The binder covers a patch of the bacterial protein YahA made up of the start of the chain, short helical stretches and a nearby loop. It is a nanobody, and it reaches this surface with its three binding loops, CDR1, CDR2 and CDR3. All structures and outcomes here are computed, not measured.

Target sequence: MIAQTILQQIGGRRFAAMTGSRDFINMGNGLRMSLAKNKTSANRLDITYDEGLDLYNMRFYRKTFSKKTFECNTKDIAGYEGVYCDMLEDIFTQVTGLYTRF

Starting binder: QVQLQESGGGLVQAGGSLRLSCAASGRSVSDYGMGWFRQAPGKEREFVATISVIGDSTYYTDSVKGRFTISRDNAKNTVYLQMNSLKPDDTAVYYCAASFYLDRPLTGESEYAYWGQGTQVTVSS

Numbering runs sequentially along each chain, without an antibody scheme. Changes are always to the binder, and each step is compared with the current lead, initially the starting design.

In CDR1, Asp31 rests on target Met1 and makes a backbone hydrogen bond to Asn26, while Gly55 in CDR2 grazes target Arg13. Are Asp31 to Gly and Gly55 to Asp together favourable or unfavourable for binding?

Result: Strongly favourable in the prediction, and both carry forward. Gly31 keeps only the backbone bond, Asp55 forms a salt bridge with Arg13, and binder Ile54 and Leu102 gain contacts with target Gly12 and Leu7 respectively. The charge pair is a plausible cause, though this step cannot separate the changes.

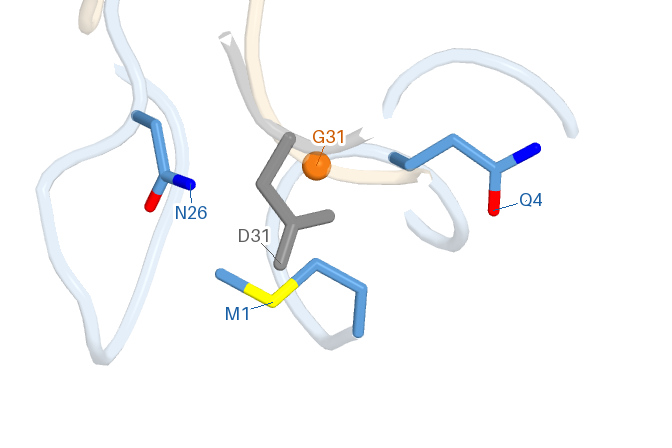
Asp31 to Gly near Met1, Gln4 and Asn26, with the old side chain gray, the new one orange and target residues blue. Each close-up shows one of several predicted models, with close polar atoms joined by dashes; the text goes by what most predictions agree on, which may be fewer bonds.

Phe100 in CDR3 bonds backbone to backbone with target Asn26. Would Phe100 to His make binding worse or better?

Result: Neither, by prediction, so Phe stays. His keeps that bond and adds another to the Asn26 backbone, evidently for little net gain.

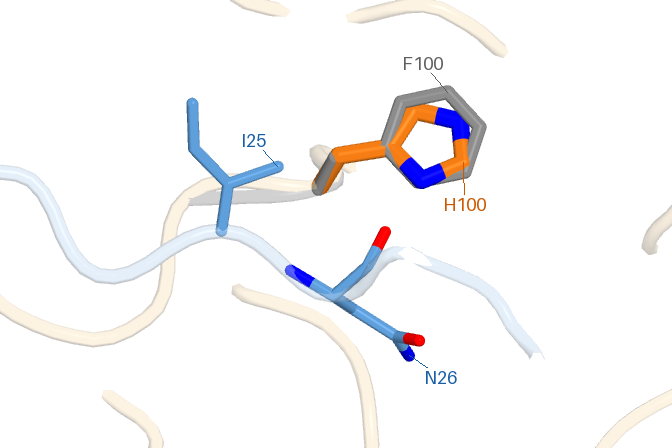
Phe100 to His, with target Ile25 and Asn26.

Asp55 lies against target Arg13 and pairs with its charge. How does binding shift, if at all, with Asp55 to Ser?

Result: Predicted binding shifts sharply downward. Ser makes a backbone hydrogen bond to Arg13, but the salt bridge disappears, as does binder Leu102's contact with target Leu7. A neutral side chain seems a poor substitute for the acid.

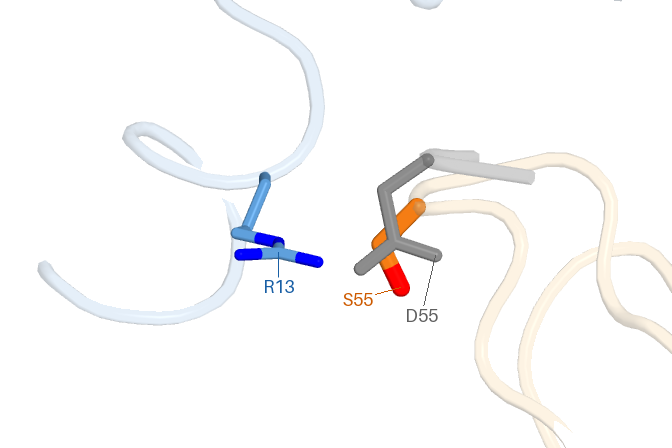
Asp55 to Ser, with target Arg13.

Leu102 in CDR3 nestles against target Leu7, Phe24 and Ile25 and shares a backbone bond with Phe24. Does the Leu102 to Ala variant hold on more tightly?

Result: Seemingly not; its modelled grip loosens greatly, and no reliable bound arrangement emerges. Alanine is probably too short to cover this hydrophobic patch.

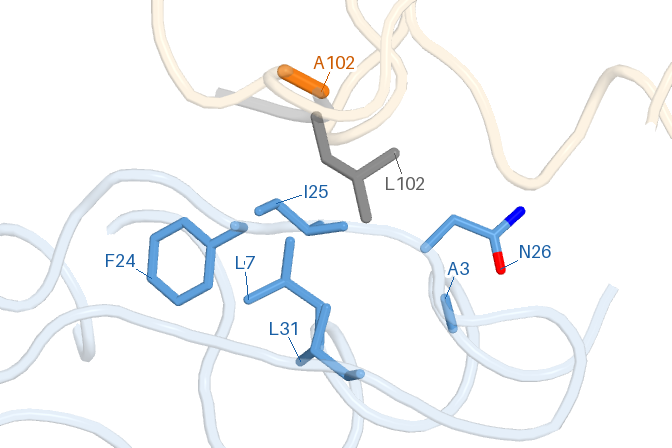
Leu102 to Ala, with target Ala3, Leu7, Phe24, Ile25, Asn26 and Leu31.

Tyr101 in CDR3 leans on target Asp23 and Ile25. How would Tyr101 to Asn change the interaction?

Result: It is predicted to strengthen it, and Asn101 joins the current lead. Asn touches only Ile25. Lost contact does not itself explain a gain, but a smaller side chain may let the two loops settle together better.

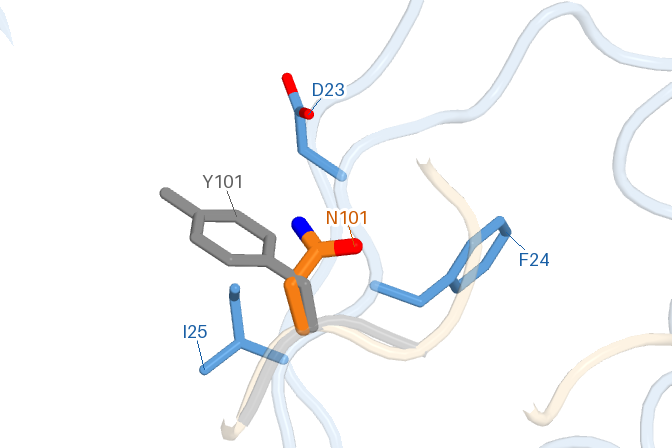
Tyr101 to Asn, with target Asp23, Phe24 and Ile25.

Ile54 in CDR2 touches target Leu7, Gly12, Arg13 and Phe24. Asp103 in CDR3 hydrogen-bonds to the backbone of target Asp23 and Phe24, despite sharing Asp23's charge. True or false: with Ile54 to Trp and Asp103 to Ile, the binder holds less tightly than the current lead?

Result: True, by a wide predicted margin, with no dependable placement on the target. Trp may crowd its site, and Ile's side chain cannot hydrogen-bond; either could be responsible.

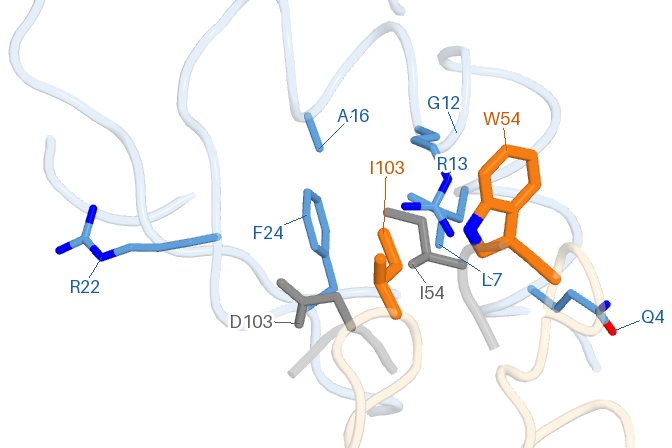
Ile54 to Trp and Asp103 to Ile, with target Leu7, Gly12, Arg13, Arg22 and Phe24.

Asp103 also rests against target Asp23 and Phe24. Is Asp103 to Trp alone favourable or unfavourable?

Result: Very unfavourable in the model, which cannot place the binder with confidence. Relief from the neighbouring like charge apparently does not make up for putting a bulky ring where a small polar group meets the backbone.

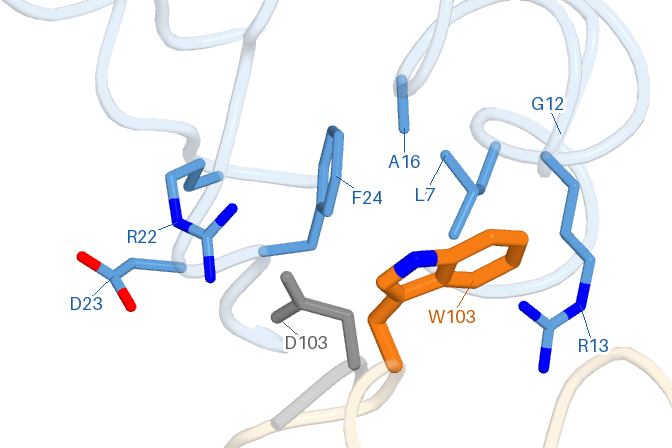
Asp103 to Trp, with target Arg13, Arg22, Asp23 and Phe24.

Ser30 in CDR1 brushes target Met1 and Gln4, while Leu102 now touches target Leu7, Phe24 and Asn26. Would Ser30 to Gln with Leu102 to Val make binding worse or better?

Result: Much worse, as computed, and no convincing complex forms. Valine's shorter reach would fit the alanine result, but Gln30 may contribute.

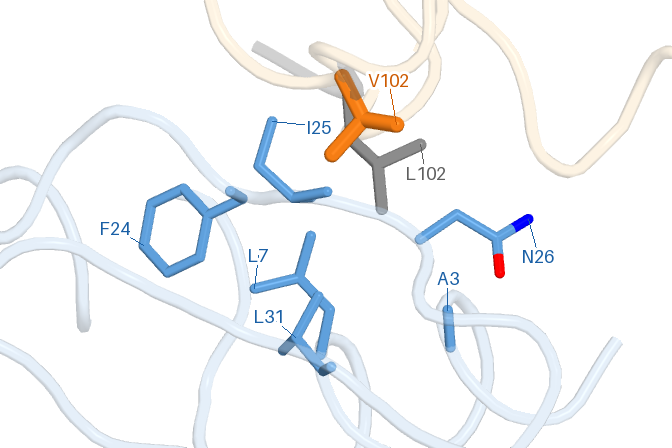
Leu102 to Val, with target Ala3, Leu7, Phe24, Ile25 and Asn26.

Phe100 sits against target Asn26, and Asp103 bonds to the target backbone at Asp23 and Phe24. How does binding shift with Phe100 to Asn plus Asp103 to Ser?

Result: It shifts far downward in the prediction. Both positions keep their hydrogen bonds, and binder Leu102 gains contact with target Ala3. However, Ser103 no longer lies against Phe24, and binder Arg104 loses its salt bridge to target Asp23. Those losses may matter, though neither change can be singled out.

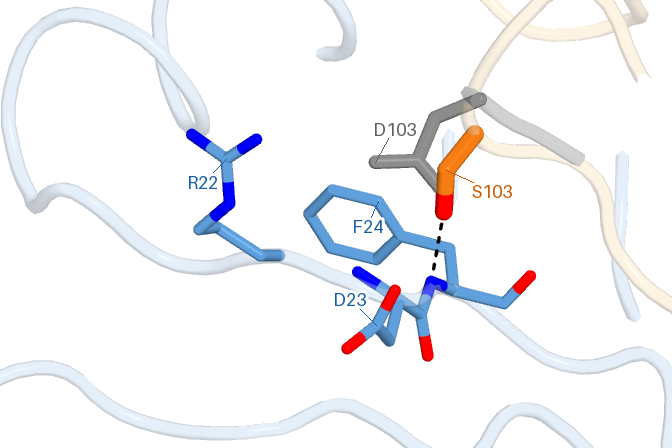
Asp103 to Ser, with target Arg22, Asp23 and Phe24.

Phe100 meets target Asn26 through packing and a backbone bond. Does the Phe100 to Arg variant hold on more tightly?

Result: Seemingly yes; modelled binding improves, and Arg100 is kept. It retains the backbone pairing and adds a hydrogen bond to the Asn26 backbone. His did that without benefit, so arginine's length or charge may be what counts.

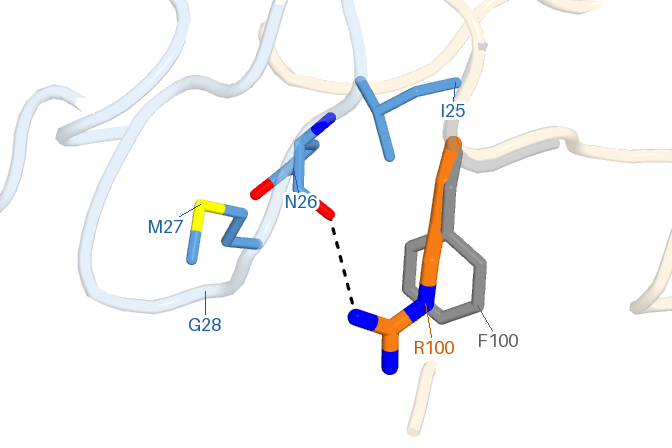
Phe100 to Arg, with target Ile25, Asn26, Met27 and Gly28.

Gly31 makes just a backbone bond to target Asn26, and Gly108 in CDR3 has no lasting target contact. How would Gly31 to Asp with Gly108 to Arg change the interaction?

Result: It would strengthen it, the model predicts, and both carry forward. The restored Asp31 keeps the Asn26 bond, rests on Met1 and now hydrogen-bonds to the backbone of target Met1, Ile2 and Gln4. An acid suits the free backbone NH groups at a helix's start. Arg108 makes no consistent contact, and its share of the gain is unknown.

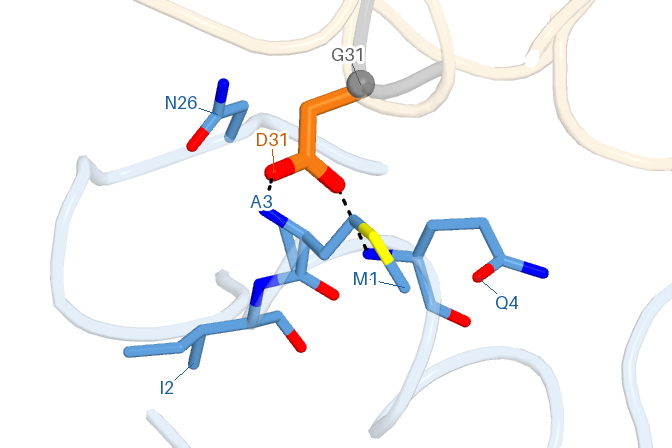
Gly31 to Asp, with target Met1, Ile2, Ala3, Gln4 and Asn26.

Ser30 only skims target Met1 and Gln4. True or false: the Ser30 to Val variant binds less tightly than the current lead?

Result: False; predicted binding is roughly equal, and Ser remains. Val sits more fully against both residues, but extra contact at this edge appears to add little.

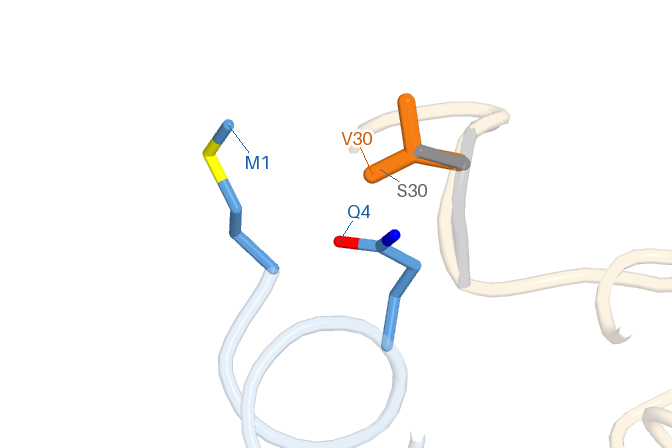
Ser30 to Val, with target Met1 and Gln4.

Arg104 in CDR3 forms a salt bridge with target Asp23. Is Arg104 to Glu favourable or unfavourable?

Result: Heavily unfavourable, by prediction. Glu finds no stable contact, and binder Asp31 loses its bonds to target Met1, Ile2 and Gln4. Replacing attraction with repulsion probably unsettles the wider interface.

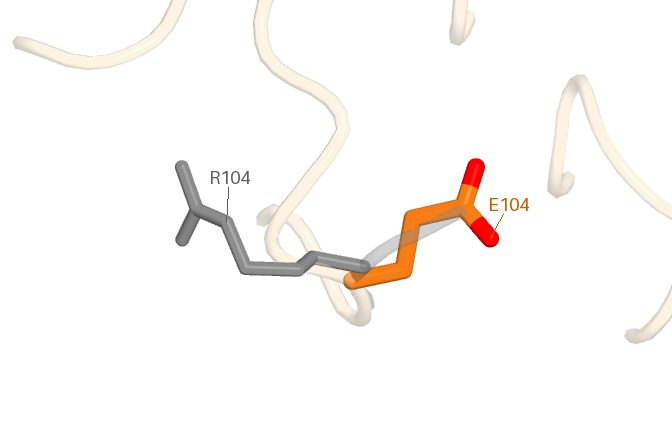
Arg104 to Glu, with the old binder laid onto the new pose and no target residue close enough to draw.

Arg100 hydrogen-bonds to target Asn26, and Leu102 now touches target Ala3, Leu7 and Phe24. Would Arg100 to Asn with Leu102 to Phe make binding worse or better?

Result: Far worse in the model, with no trustworthy binding position. Phe may be too bulky for leucine's niche, but giving up Arg100 could also hurt.

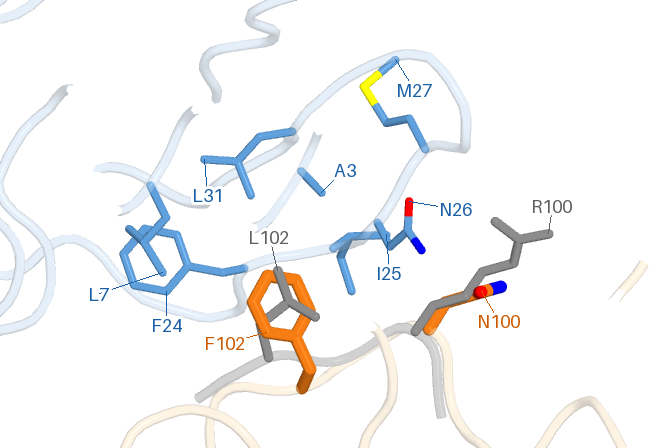
Leu102 to Phe and Arg100 to Asn, with target Ala3, Leu7, Phe24, Ile25 and Asn26.

Tyr32 in CDR1 has slight contact with target Asn26, and Ile54 spans target Leu7, Gly12, Arg13 and Phe24. How does binding shift with Tyr32 to Arg and Ile54 to Leu?

Result: Computed binding shifts steeply downward. Arg32 remains marginal, Leu54 misses Phe24, and binder Leu102 loses target Leu7. Isoleucine's shape may matter to this hydrophobic cluster, although Arg32 cannot be ruled out.

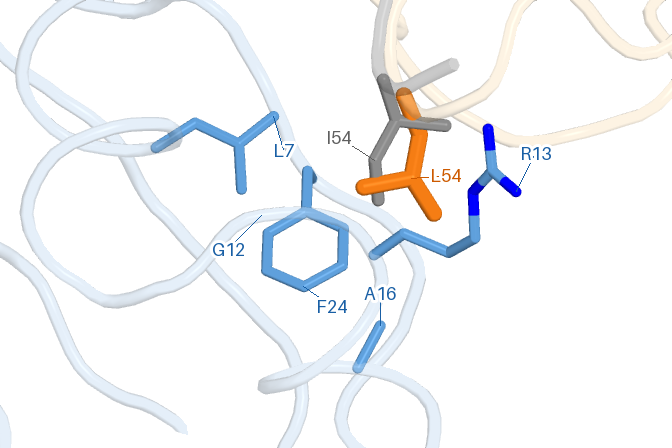
Ile54 to Leu, with target Leu7, Gly12, Arg13, Ala16 and Phe24.

Asn101 touches target Ile25. Does the Asn101 to Tyr variant hold on more tightly?

Result: Seemingly not; its predicted grip loosens. Tyr again reaches Asp23 as well as Ile25, while binder Arg100 loses its extra bond to target Asn26. As in the earlier comparison, the ring may hinder the loop's fit.

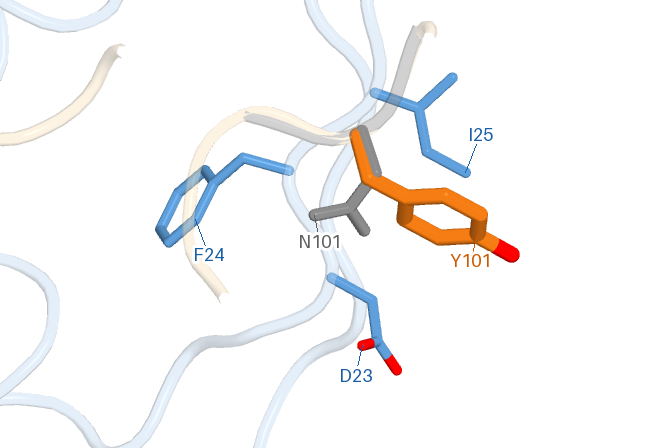
Asn101 to Tyr, with target Asp23, Phe24 and Ile25.

Ile54 lies between target Leu7, Gly12, Arg13 and Phe24, and Arg100 bonds to target Asn26. How would Ile54 to Arg with Arg100 to Lys change the interaction?

Result: It is predicted to weaken it greatly, leaving the binder's placement uncertain. Arg54 would bring positive charge into a hydrophobic site beside Arg13, a likely problem, though Lys100 is not tested alone.

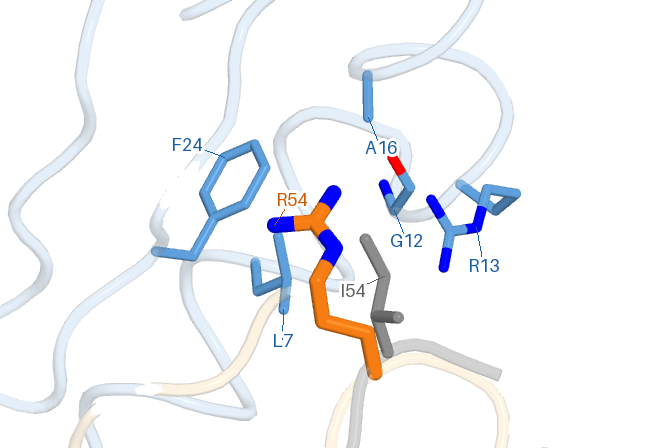
Ile54 to Arg, laid onto the earlier design's pose, with target Leu7, Gly12, Arg13, Ala16 and Phe24.

Asp31 bonds to the backbone of target Met1, Ile2 and Gln4, and to Asn26. True or false: the Asp31 to Thr variant binds less tightly than the current lead?

Result: True; predicted binding is much weaker, and no credible complex appears. Thr probably cannot reproduce the acid's bonds. Since Gly works here in earlier designs, threonine's branched shape may also interfere.

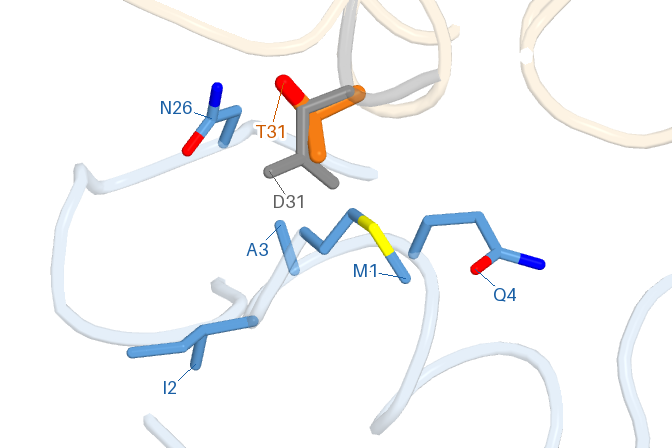
Asp31 to Thr, laid onto the earlier design's pose, with target Met1, Ile2, Ala3, Gln4 and Asn26.

The best design overall carries Gly55 to Asp, Phe100 to Arg, Tyr101 to Asn and Gly108 to Arg, with Asp31 restored. It has a confidently modelled interface and is predicted to bind far better than the start.

Final binder: QVQLQESGGGLVQAGGSLRLSCAASGRSVSDYGMGWFRQAPGKEREFVATISVIDDSTYYTDSVKGRFTISRDNAKNTVYLQMNSLKPDDTAVYYCAASRNLDRPLTRESEYAYWGQGTQVTVSS

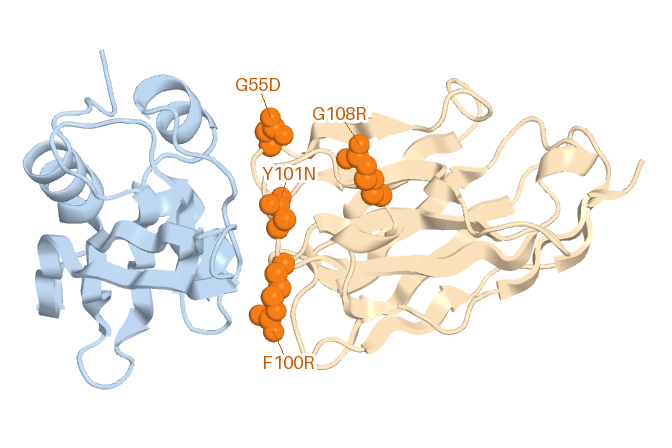
The final complex, with the target pale blue, the binder pale orange and side chains that differ from the start as orange spheres.

What does this target want from a binder? The predictions favor a hydrophobic centre, with binder Leu102 and Ile54 against target Leu7 and Phe24, although Ile54 is only ever changed alongside another residue. Around it they favor matched charges, binder Asp55 facing target Arg13 and binder Arg104 facing target Asp23, and Asp31 at the start of the target's first helix.

Along the target's loop, they favor backbone pairing from binder positions 100 and 102, with Arg at 100, Asn over Tyr at 101, and the small, polar Asp at 103. They argue against shrinking Leu102, placing a large ring at 103, removing the charge at 55, reversing it at 104, or putting Thr at 31. Extra contact alone, as with Val30 or His100, brings no predicted gain.